# Binding an exposed strand of uS10 with a nanobody

A protein surface that mixes charges, nonpolar patches and exposed backbone poses a chemical problem. A binder can gain by covering the nonpolar parts, but each polar group it buries loses water and needs a new partner. The site considered here, on small ribosomal subunit protein uS10 from Theria, is such a surface: a strand bearing glutamates and hydrophobic residues, flanked by a helix and by other strands.

None of these binders has been made or assayed, so all structures and outcomes are computed rather than measured.

Target sequence: AFKDTGKTPVEPEVAIHRIRITLTSRNVKSLEKVCADLIRGAKEKNLKVKGPVRMPTKTLRITTRKPCGEGSKTWDRFQMRIHKRLIDLHSPSEIVKQITSISIEPGVEVEVTIADA

Starting nanobody (VHH): DVQLVESGGGLVQAGGSLRLSCAASGFFILFLRMYWGRQAPGKGREWVSGISSSGGDTAYASSVKGRFTISRDNAKNTLYLQMNNLKPEDTALYYCAKRSLFDPDDDYWGQGTQVTVSS

Here is the predicted structure of the unmutated complex.
């Protein structure tokens, strides 16, 4: 049976998206803290949460040349480890904006994408 | 799909104003620094302006400081560039962009919108 229509102020324009939050950092401790905070916030909003999924650590190798004319030595090499985590949610975009209004620690890069299927 | 679509370009007289918009889809600009760049005919790409994720920190190339204002509306997932006191030297294809701090291959910029300033 159809319920009453009551003049509700709600505009049901809510679309549920598959949302992927990608977190990247050189600092594992900061990365884990941000992940935990996001997951906690999502659970407080009664969202289905998957993750965090640990992606393989990427090693950036930076090779620099010495100036010509002095020092015949080999190339200088520097390595940085980049850690990456994925968190998947099914949520309206507005709720994601609320969850992600938390303070993100410096050095953690966050990207929020809409994933189909 | 990640997409950045610029609009608001056109032909304008020197001294005029234009407001460019950049609508993002497939991702949220909420946590990202966003940028405007431009490319004049026969020249390389030039960084124009950038804005922090919160909007609290902005930066401008010296050639546009005081005339251009970058802003963002995270709720609308849109980036803006207000261009005042336009000069013929500002004629270029203007792009918005997102850039990754840790992965330069994750950079993305749109196709651009043409701004032409006549004398």
């Amino acid at each position: 049976a159809f319920k009453d229509t009551g003049k509700t102020p709600v505009e049901p324009e809510v679309a549920i998206h598959r949302i992927r939050i990608t977190l990247t950092s050189r600092n594992v401790k900061s990365l884990e803290k941000v992940c935990a905070d996001l997951i906690r916030g999502a659970k407080e909003k009664n969202l289905k949460v998957k993750g965090p999924v640990r992606m393989p650590t990427k090693t950036l190798r930076i090779t620099t040349r010495k100036p010509c004319g002095e020092g015949s030595k080999t190339w200088d090499r520097f390595q940085m480890r980049i850690h990456k985590r994925l968190i998947d949610l099914h949520s309206p975009s507005e709720i994601v904006k609320q969850i992600t209004s938390i303070s993100i620690e410096p050095g953690v890069e966050v990207e929020v994408t809409i994933a189909d299927a | 799909d990640v997409q950045l679509v610029e609009s608001g370009g056109g032909l304008v007289q020197a001294g005029g104003s234009l407001r460019l918009s950049c609508a993002a889809s497939g991702f949220f600009i909420l946590f990202l620094r966003m940028y405007w760049g431009r490319q004049a005919p026969g020249k390389g790409r030039e960084w124009v302006s950038g804005i922090s994720s919160s909007g609290g920190d902005t930066a401008y190339a010296s050639s546009v400081k005081g005339r251009f204002t970058i802003s963002r509306d995270n709720a609308k997932n849109t980036l803006y560039l207000q261009m005042n006191n336009l000069k013929p030297e500002d004629t270029a294809l203007y792009y918005c962009a997102k850039r990754s701090l840790f992965d330069p291959d994750d950079d993305y910029w749109g196709q651009g919108t043409q701004v032409t300033v006549s004398s």

Residues are numbered sequentially along each chain, without an antibody numbering scheme. In the starting model, G26 and F28 of the binder's CDR1 loop form backbone hydrogen bonds with target I114 and V112, while CDR3 meets target E109 and E111 on the same strand. Each design is compared with its parent, the best design up to that point.

## The acidic strand and the neighbouring helix

The first design carries D106R in CDR3, replacing an aspartate that lies close to the like-charged target E111. Predicted affinity increases, and this design becomes the parent. R106 forms a salt bridge with E111, although it also approaches the positive target K84. Turning repulsion from the glutamate into attraction probably outweighs that cost.

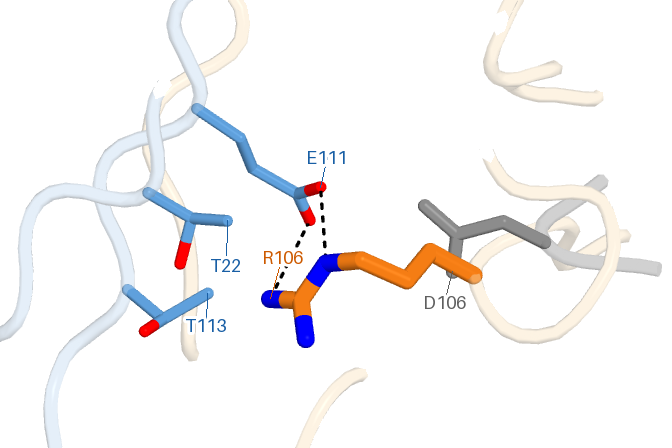
D106R is shown with target T22, E111 and T113, with the old side chain in gray, the new one in orange and target residues in blue. These views use one predicted model apiece and draw its polar contacts as dashes; the text goes by what most predictions agree on, which may be fewer bonds.

In CDR1, F31L changes a phenylalanine that rests against target T100 in the helix and against I104, V110 and V112. Computed binding goes up, and the mutation is kept. Leucine touches only T100 and V110, so the contacts alone do not explain the gain. The smaller side chain may fit more comfortably between helix and strand.

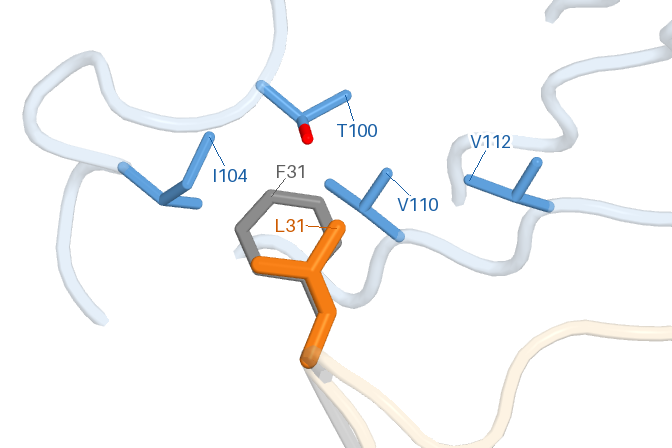
F31L is shown among target T100, I104, V110 and V112.

## CDR3 and its neighbours across the sheet

The next design combines L32E in CDR1 with F102Y in CDR3. In the parent, L32 lies against target E111, and F102 covers target T24, S25, R26, I82 and E109. The pair comes out far behind in the prediction and is discarded. The model cannot place this binder reliably, so there are no new contacts to interpret. A carboxylate beside E111 is a plausible cause, but this design does not separate the two mutations.

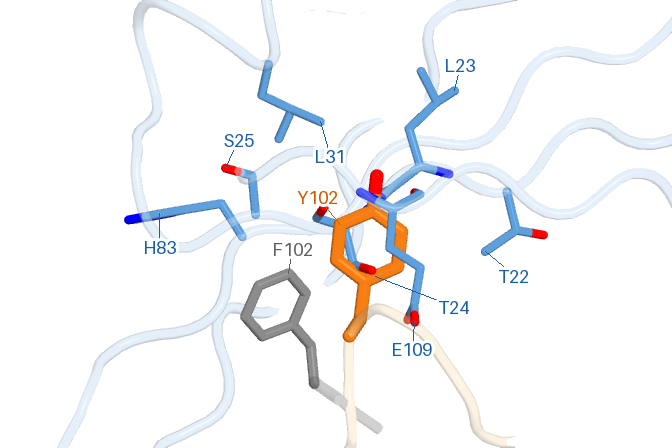
F102Y is laid onto the parent's pose, near target residues including T22, T24, S25 and E109.

D105S replaces a CDR3 aspartate that only grazes target K58. Predicted affinity is essentially unchanged, and the parent keeps D105. Serine makes no lasting contact with the target, which suggests that the glancing charge interaction contributes little in this parent.

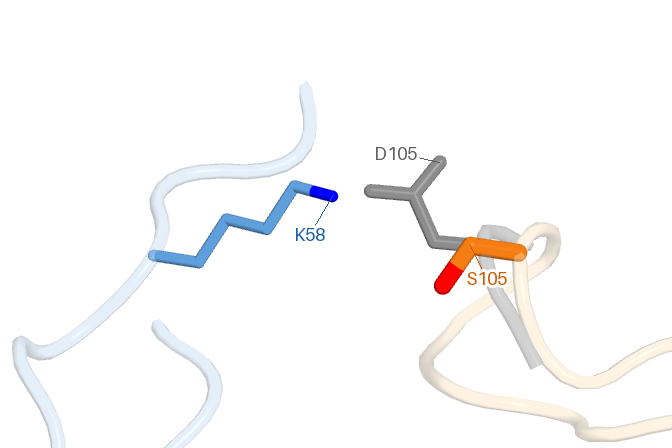
D105S is shown beside target K58.

L101R and F102Y change adjacent CDR3 residues. L101 hydrogen-bonds through its backbone to target E109, and F102 sits on the patch around target T24 and I82. This design is expected to be a stronger binder, and both mutations pass into the new parent. R101 retains the backbone bond, while Y102 preserves the ring's contacts and adds a hydrogen bond to the backbone of target G107. That bond may help, as may a positive charge near an acidic strand, but neither mutation can be credited alone.

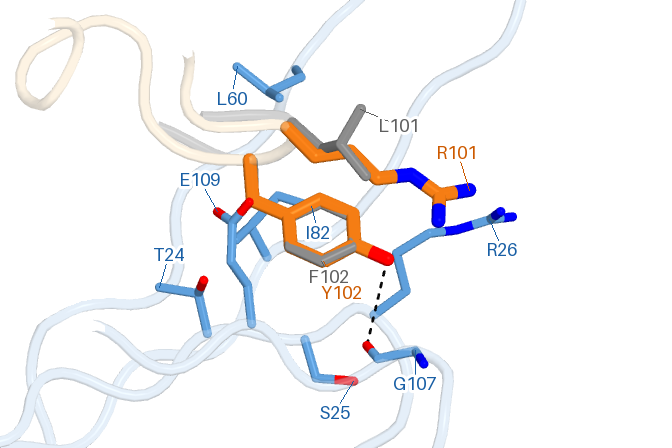
L101R and F102Y are shown with target T24, S25, R26, L60, I82, G107 and E109.

K98Y and D103E both alter charged CDR3 residues. K98 forms a salt bridge with target E111, and D103 pairs with target K58 and K84. Computed binding goes down sharply, and the parent stands. The nanobody shifts its pose, leaving Y98 brushing target N46 and E103 without a steady partner. Losing the salt bridges probably unseats the loop, although either mutation could start the shift.

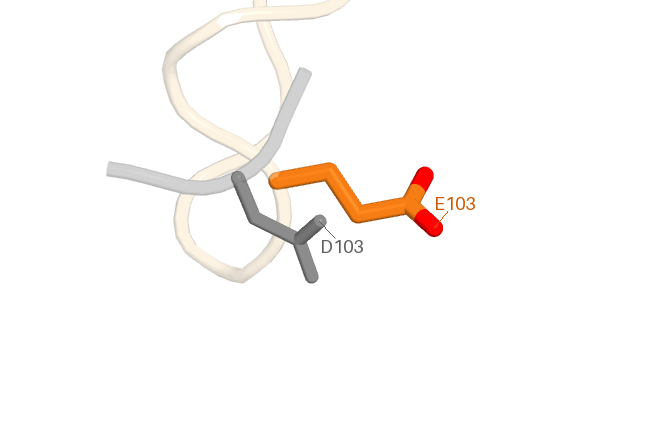
D103E is shown with the parent laid onto the new pose, where no target residue is close enough to be drawn.

K98A, made alone, trims the lysine that pairs with target E111 to a methyl group. It is predicted to impair binding severely and is not kept. No dependable bound arrangement emerges. Both designs that replace K98 thus fare very poorly, suggesting that its salt bridge is an anchor for which binder R106 cannot substitute.

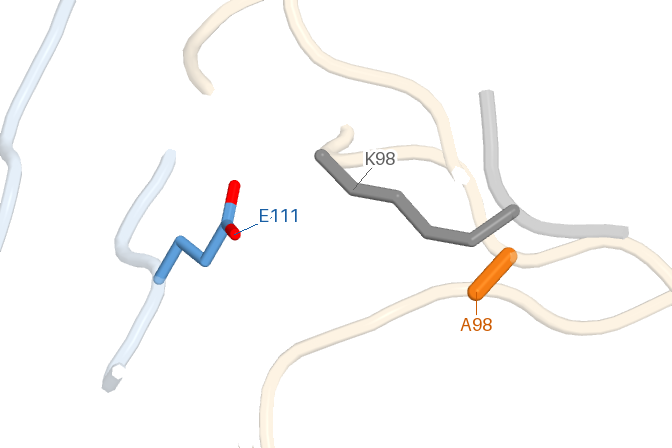
K98A is laid onto the parent's pose beside target E111.

## Side chains along the strand and the adjoining patch

Another design joins F27W in CDR1 to R101K in CDR3. F27 lies against target T113, and R101 makes a backbone hydrogen bond to target E109. Predicted affinity decreases greatly, so neither mutation is retained. W27 reaches target E111 as well as T113, and K101 keeps the backbone bond. Elsewhere, binder L30 loses contact with target K97, and binder Y108 loses its hydrogen bond and packing with E111. The bulkier ring may disturb how the binder sits, but its effect is not isolated from that of R101K.

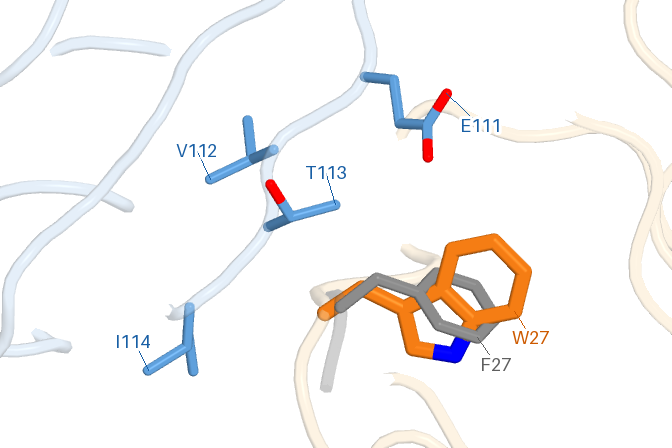
F27W is shown along target E111, V112, T113 and I114.

Y102K puts a flexible, charged chain in place of the ring that covers the target's T24 patch and bonds to its G107 backbone. The result is expected to be a much weaker binder and is set aside. Lysine still touches target T24, S25 and I82, but not R26, G107 or E109. The backbone bond from binder R101 to E109 also goes, as do the contacts of binder Y108 with target E111. A broad ring probably both covers this patch and steadies the surrounding loop.

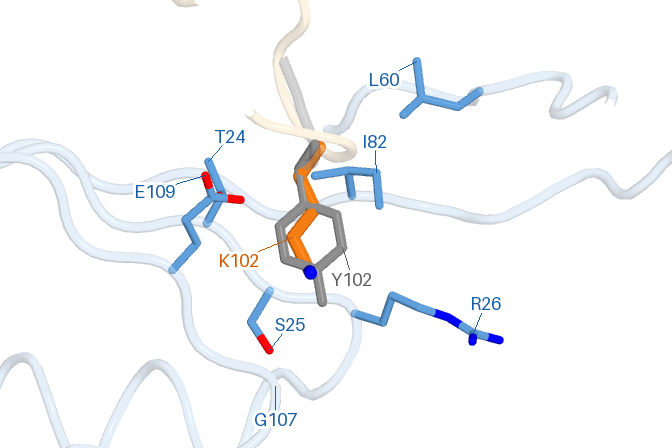
Y102K is shown with target T24, S25, R26, L60, I82, G107 and E109.

R106A removes an arginine that touches target T22, lies near target K84 and forms a salt bridge with target E111. Computed binding goes down, and the parent is unchanged. Alanine has no persistent target contact, and binder Y108 again parts from E111. Since alanine carries no charge, the result suggests that arginine does more than relieve the original aspartate's repulsion.

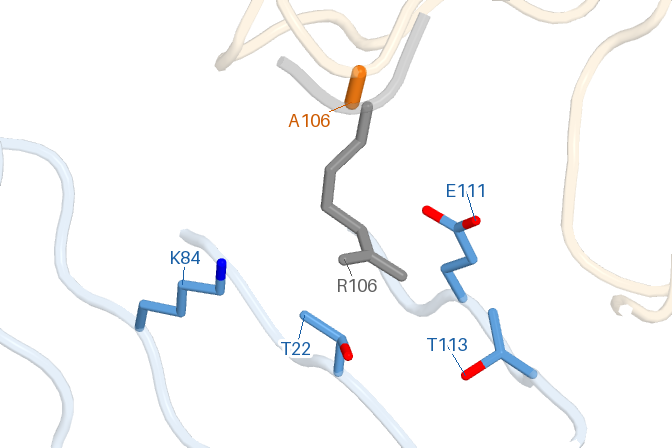
R106A is shown near target T22, K84, E111 and T113.

R106N exchanges the same arginine, with its contacts to target T22 and E111, for a neutral amide. This design comes out behind in the prediction, so R106 stays. Asparagine hydrogen-bonds to E111, but the T22 contact and the contacts of binder Y108 are lost. Taken together, the variants at position 106 point to a preference for length and positive charge.

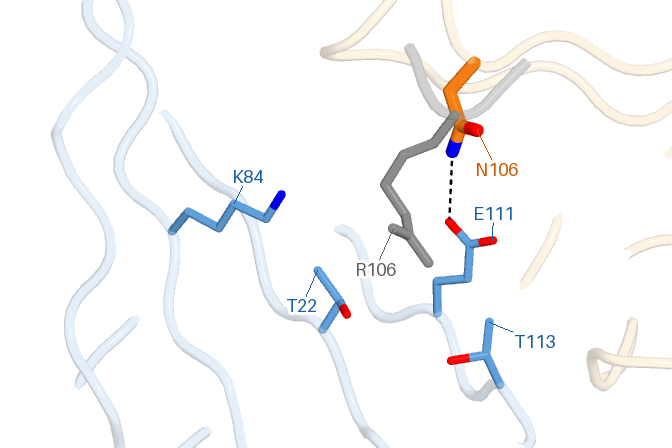
R106N is shown near target T22, K84, E111 and T113.

In CDR1, F28A removes a ring that nestles against target S93, V112 and I114, at a position whose backbone pairs with that of V112. Predicted affinity decreases steeply, and the mutation is dropped. Alanine preserves the backbone bond and still touches V112, but no longer reaches S93 or I114. Binder Y108 also loses target E111. Backbone pairing apparently needs the support of a large side chain that buries the neighbouring nonpolar surface.

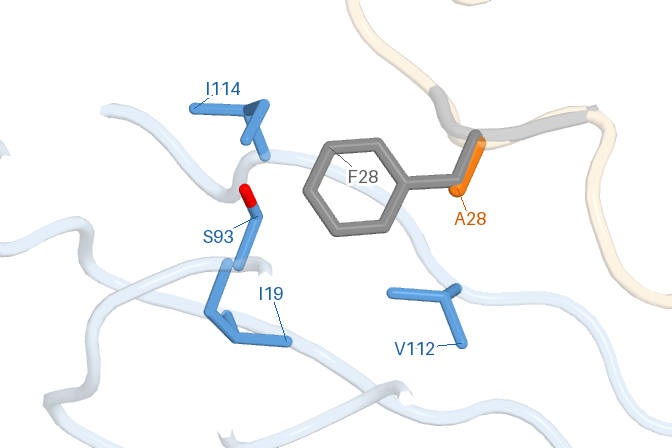
F28A is shown among target I19, S93, V112 and I114.

## CDR3 around target E109 and E111

Y102M substitutes a flexible, nonpolar chain for the tyrosine that spans target T24, S25, R26, I82 and E109 and bonds to G107. It is predicted to impair binding, and the parent keeps tyrosine. Methionine holds most of the patch and touches G107, but lacks the hydrogen bond and the R26 contact. Binder Y108 loses its contacts too. The penalty is smaller than with lysine, consistent with a site that favors uncharged bulk and is better served by a ring.

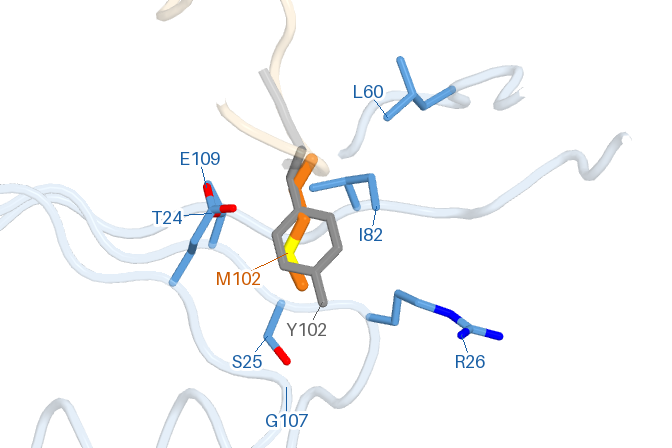
Y102M is shown with target T24, S25, R26, L60, I82, G107 and E109.

S100Y enlarges a small CDR3 residue that hydrogen-bonds to target E109. Computed binding goes down, so serine remains. Y100 lies against target E109 and E111 and hydrogen-bonds to the latter, while binder Y102 gains a backbone bond to E109. However, Y102 loses its bond to target G107, and binder Y108 leaves E111. The new contacts probably come at the price of rearranging a loop that already fits.

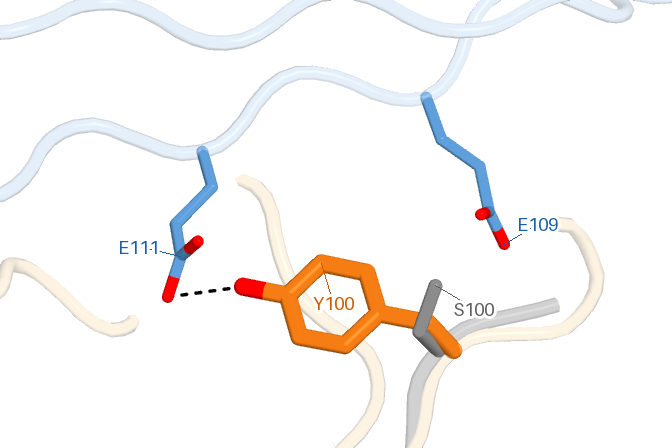
S100Y is shown beside target E109 and E111.

R101N shortens and neutralizes a residue that meets target E109 through its backbone. Predicted affinity holds about level, and the parent keeps R101. Asparagine retains the backbone bond and adds side-chain hydrogen bonding and packing with E109. Positive charge therefore seems dispensable here, although the added contacts may compensate for its loss.

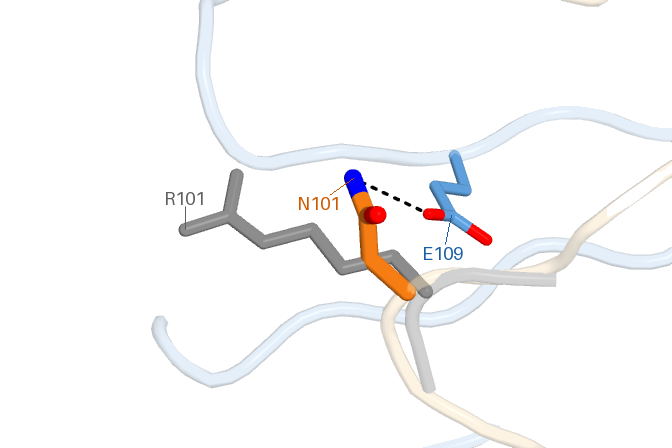
R101N is shown beside target E109.

Y108K replaces the CDR3 tyrosine that leans on target E111 and hydrogen-bonds to it. Computed binding stays about the same, and the mutation is not adopted. Lysine finds no stable partner, despite carrying a charge opposite to the glutamate's. This suggests that the loss of Y108 contacts in earlier designs is a sign of disturbance more than the main cause of their lower predicted affinity.

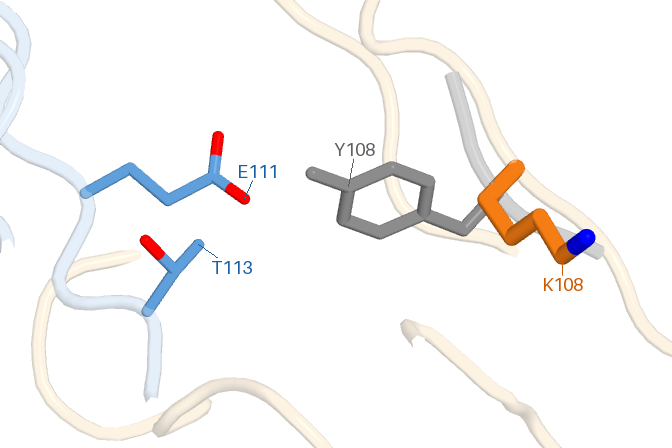
Y108K is shown near target E111 and T113.

## The interface as a whole

The best design overall carries F31L, L101R, F102Y and D106R. It comes out far ahead of the starting nanobody in the prediction, and its interface is modelled with moderate confidence.

Final sequence: DVQLVESGGGLVQAGGSLRLSCAASGFFILLLRMYWGRQAPGKGREWVSGISSSGGDTAYASSVKGRFTISRDNAKNTLYLQMNNLKPEDTALYYCAKRSRYDPDRDYWGQGTQVTVSS

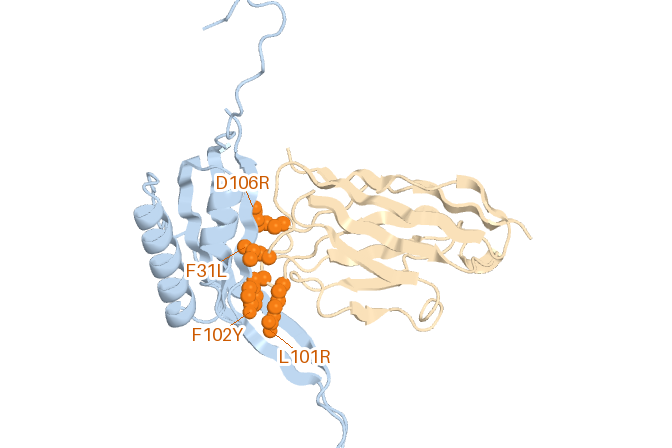
The whole final complex shows the target in pale blue and the binder in pale orange, with the side chains changed by F31L, L101R, F102Y and D106R as orange spheres.

In CDR1, the predictions favor backbone pairing of binder G26 and F28 with the target strand, supported by a large hydrophobic side chain at position 28. At position 31, between the target's helix and strand, they prefer leucine to phenylalanine.

In CDR3, they favor long, positive side chains facing target E111, with lysine at 98 and arginine at 106. They also favor an aromatic ring at 102, where tyrosine can reach the target's G107 backbone, and a small polar residue at 100 beside target E109. Binder D103 complements target K58 and K84, although it is never changed alone. Binder positions 101, 105 and 108 each tolerate the single substitution tried.

The predictions argue against removing K98, shrinking F28, shortening or neutralizing R106, replacing the ring at 102 with a flexible chain, or adding bulk at 100. They also disfavor an acidic side chain near target E111, as seen at binder position 106 and possibly at 32, where the evidence comes only from a paired mutation.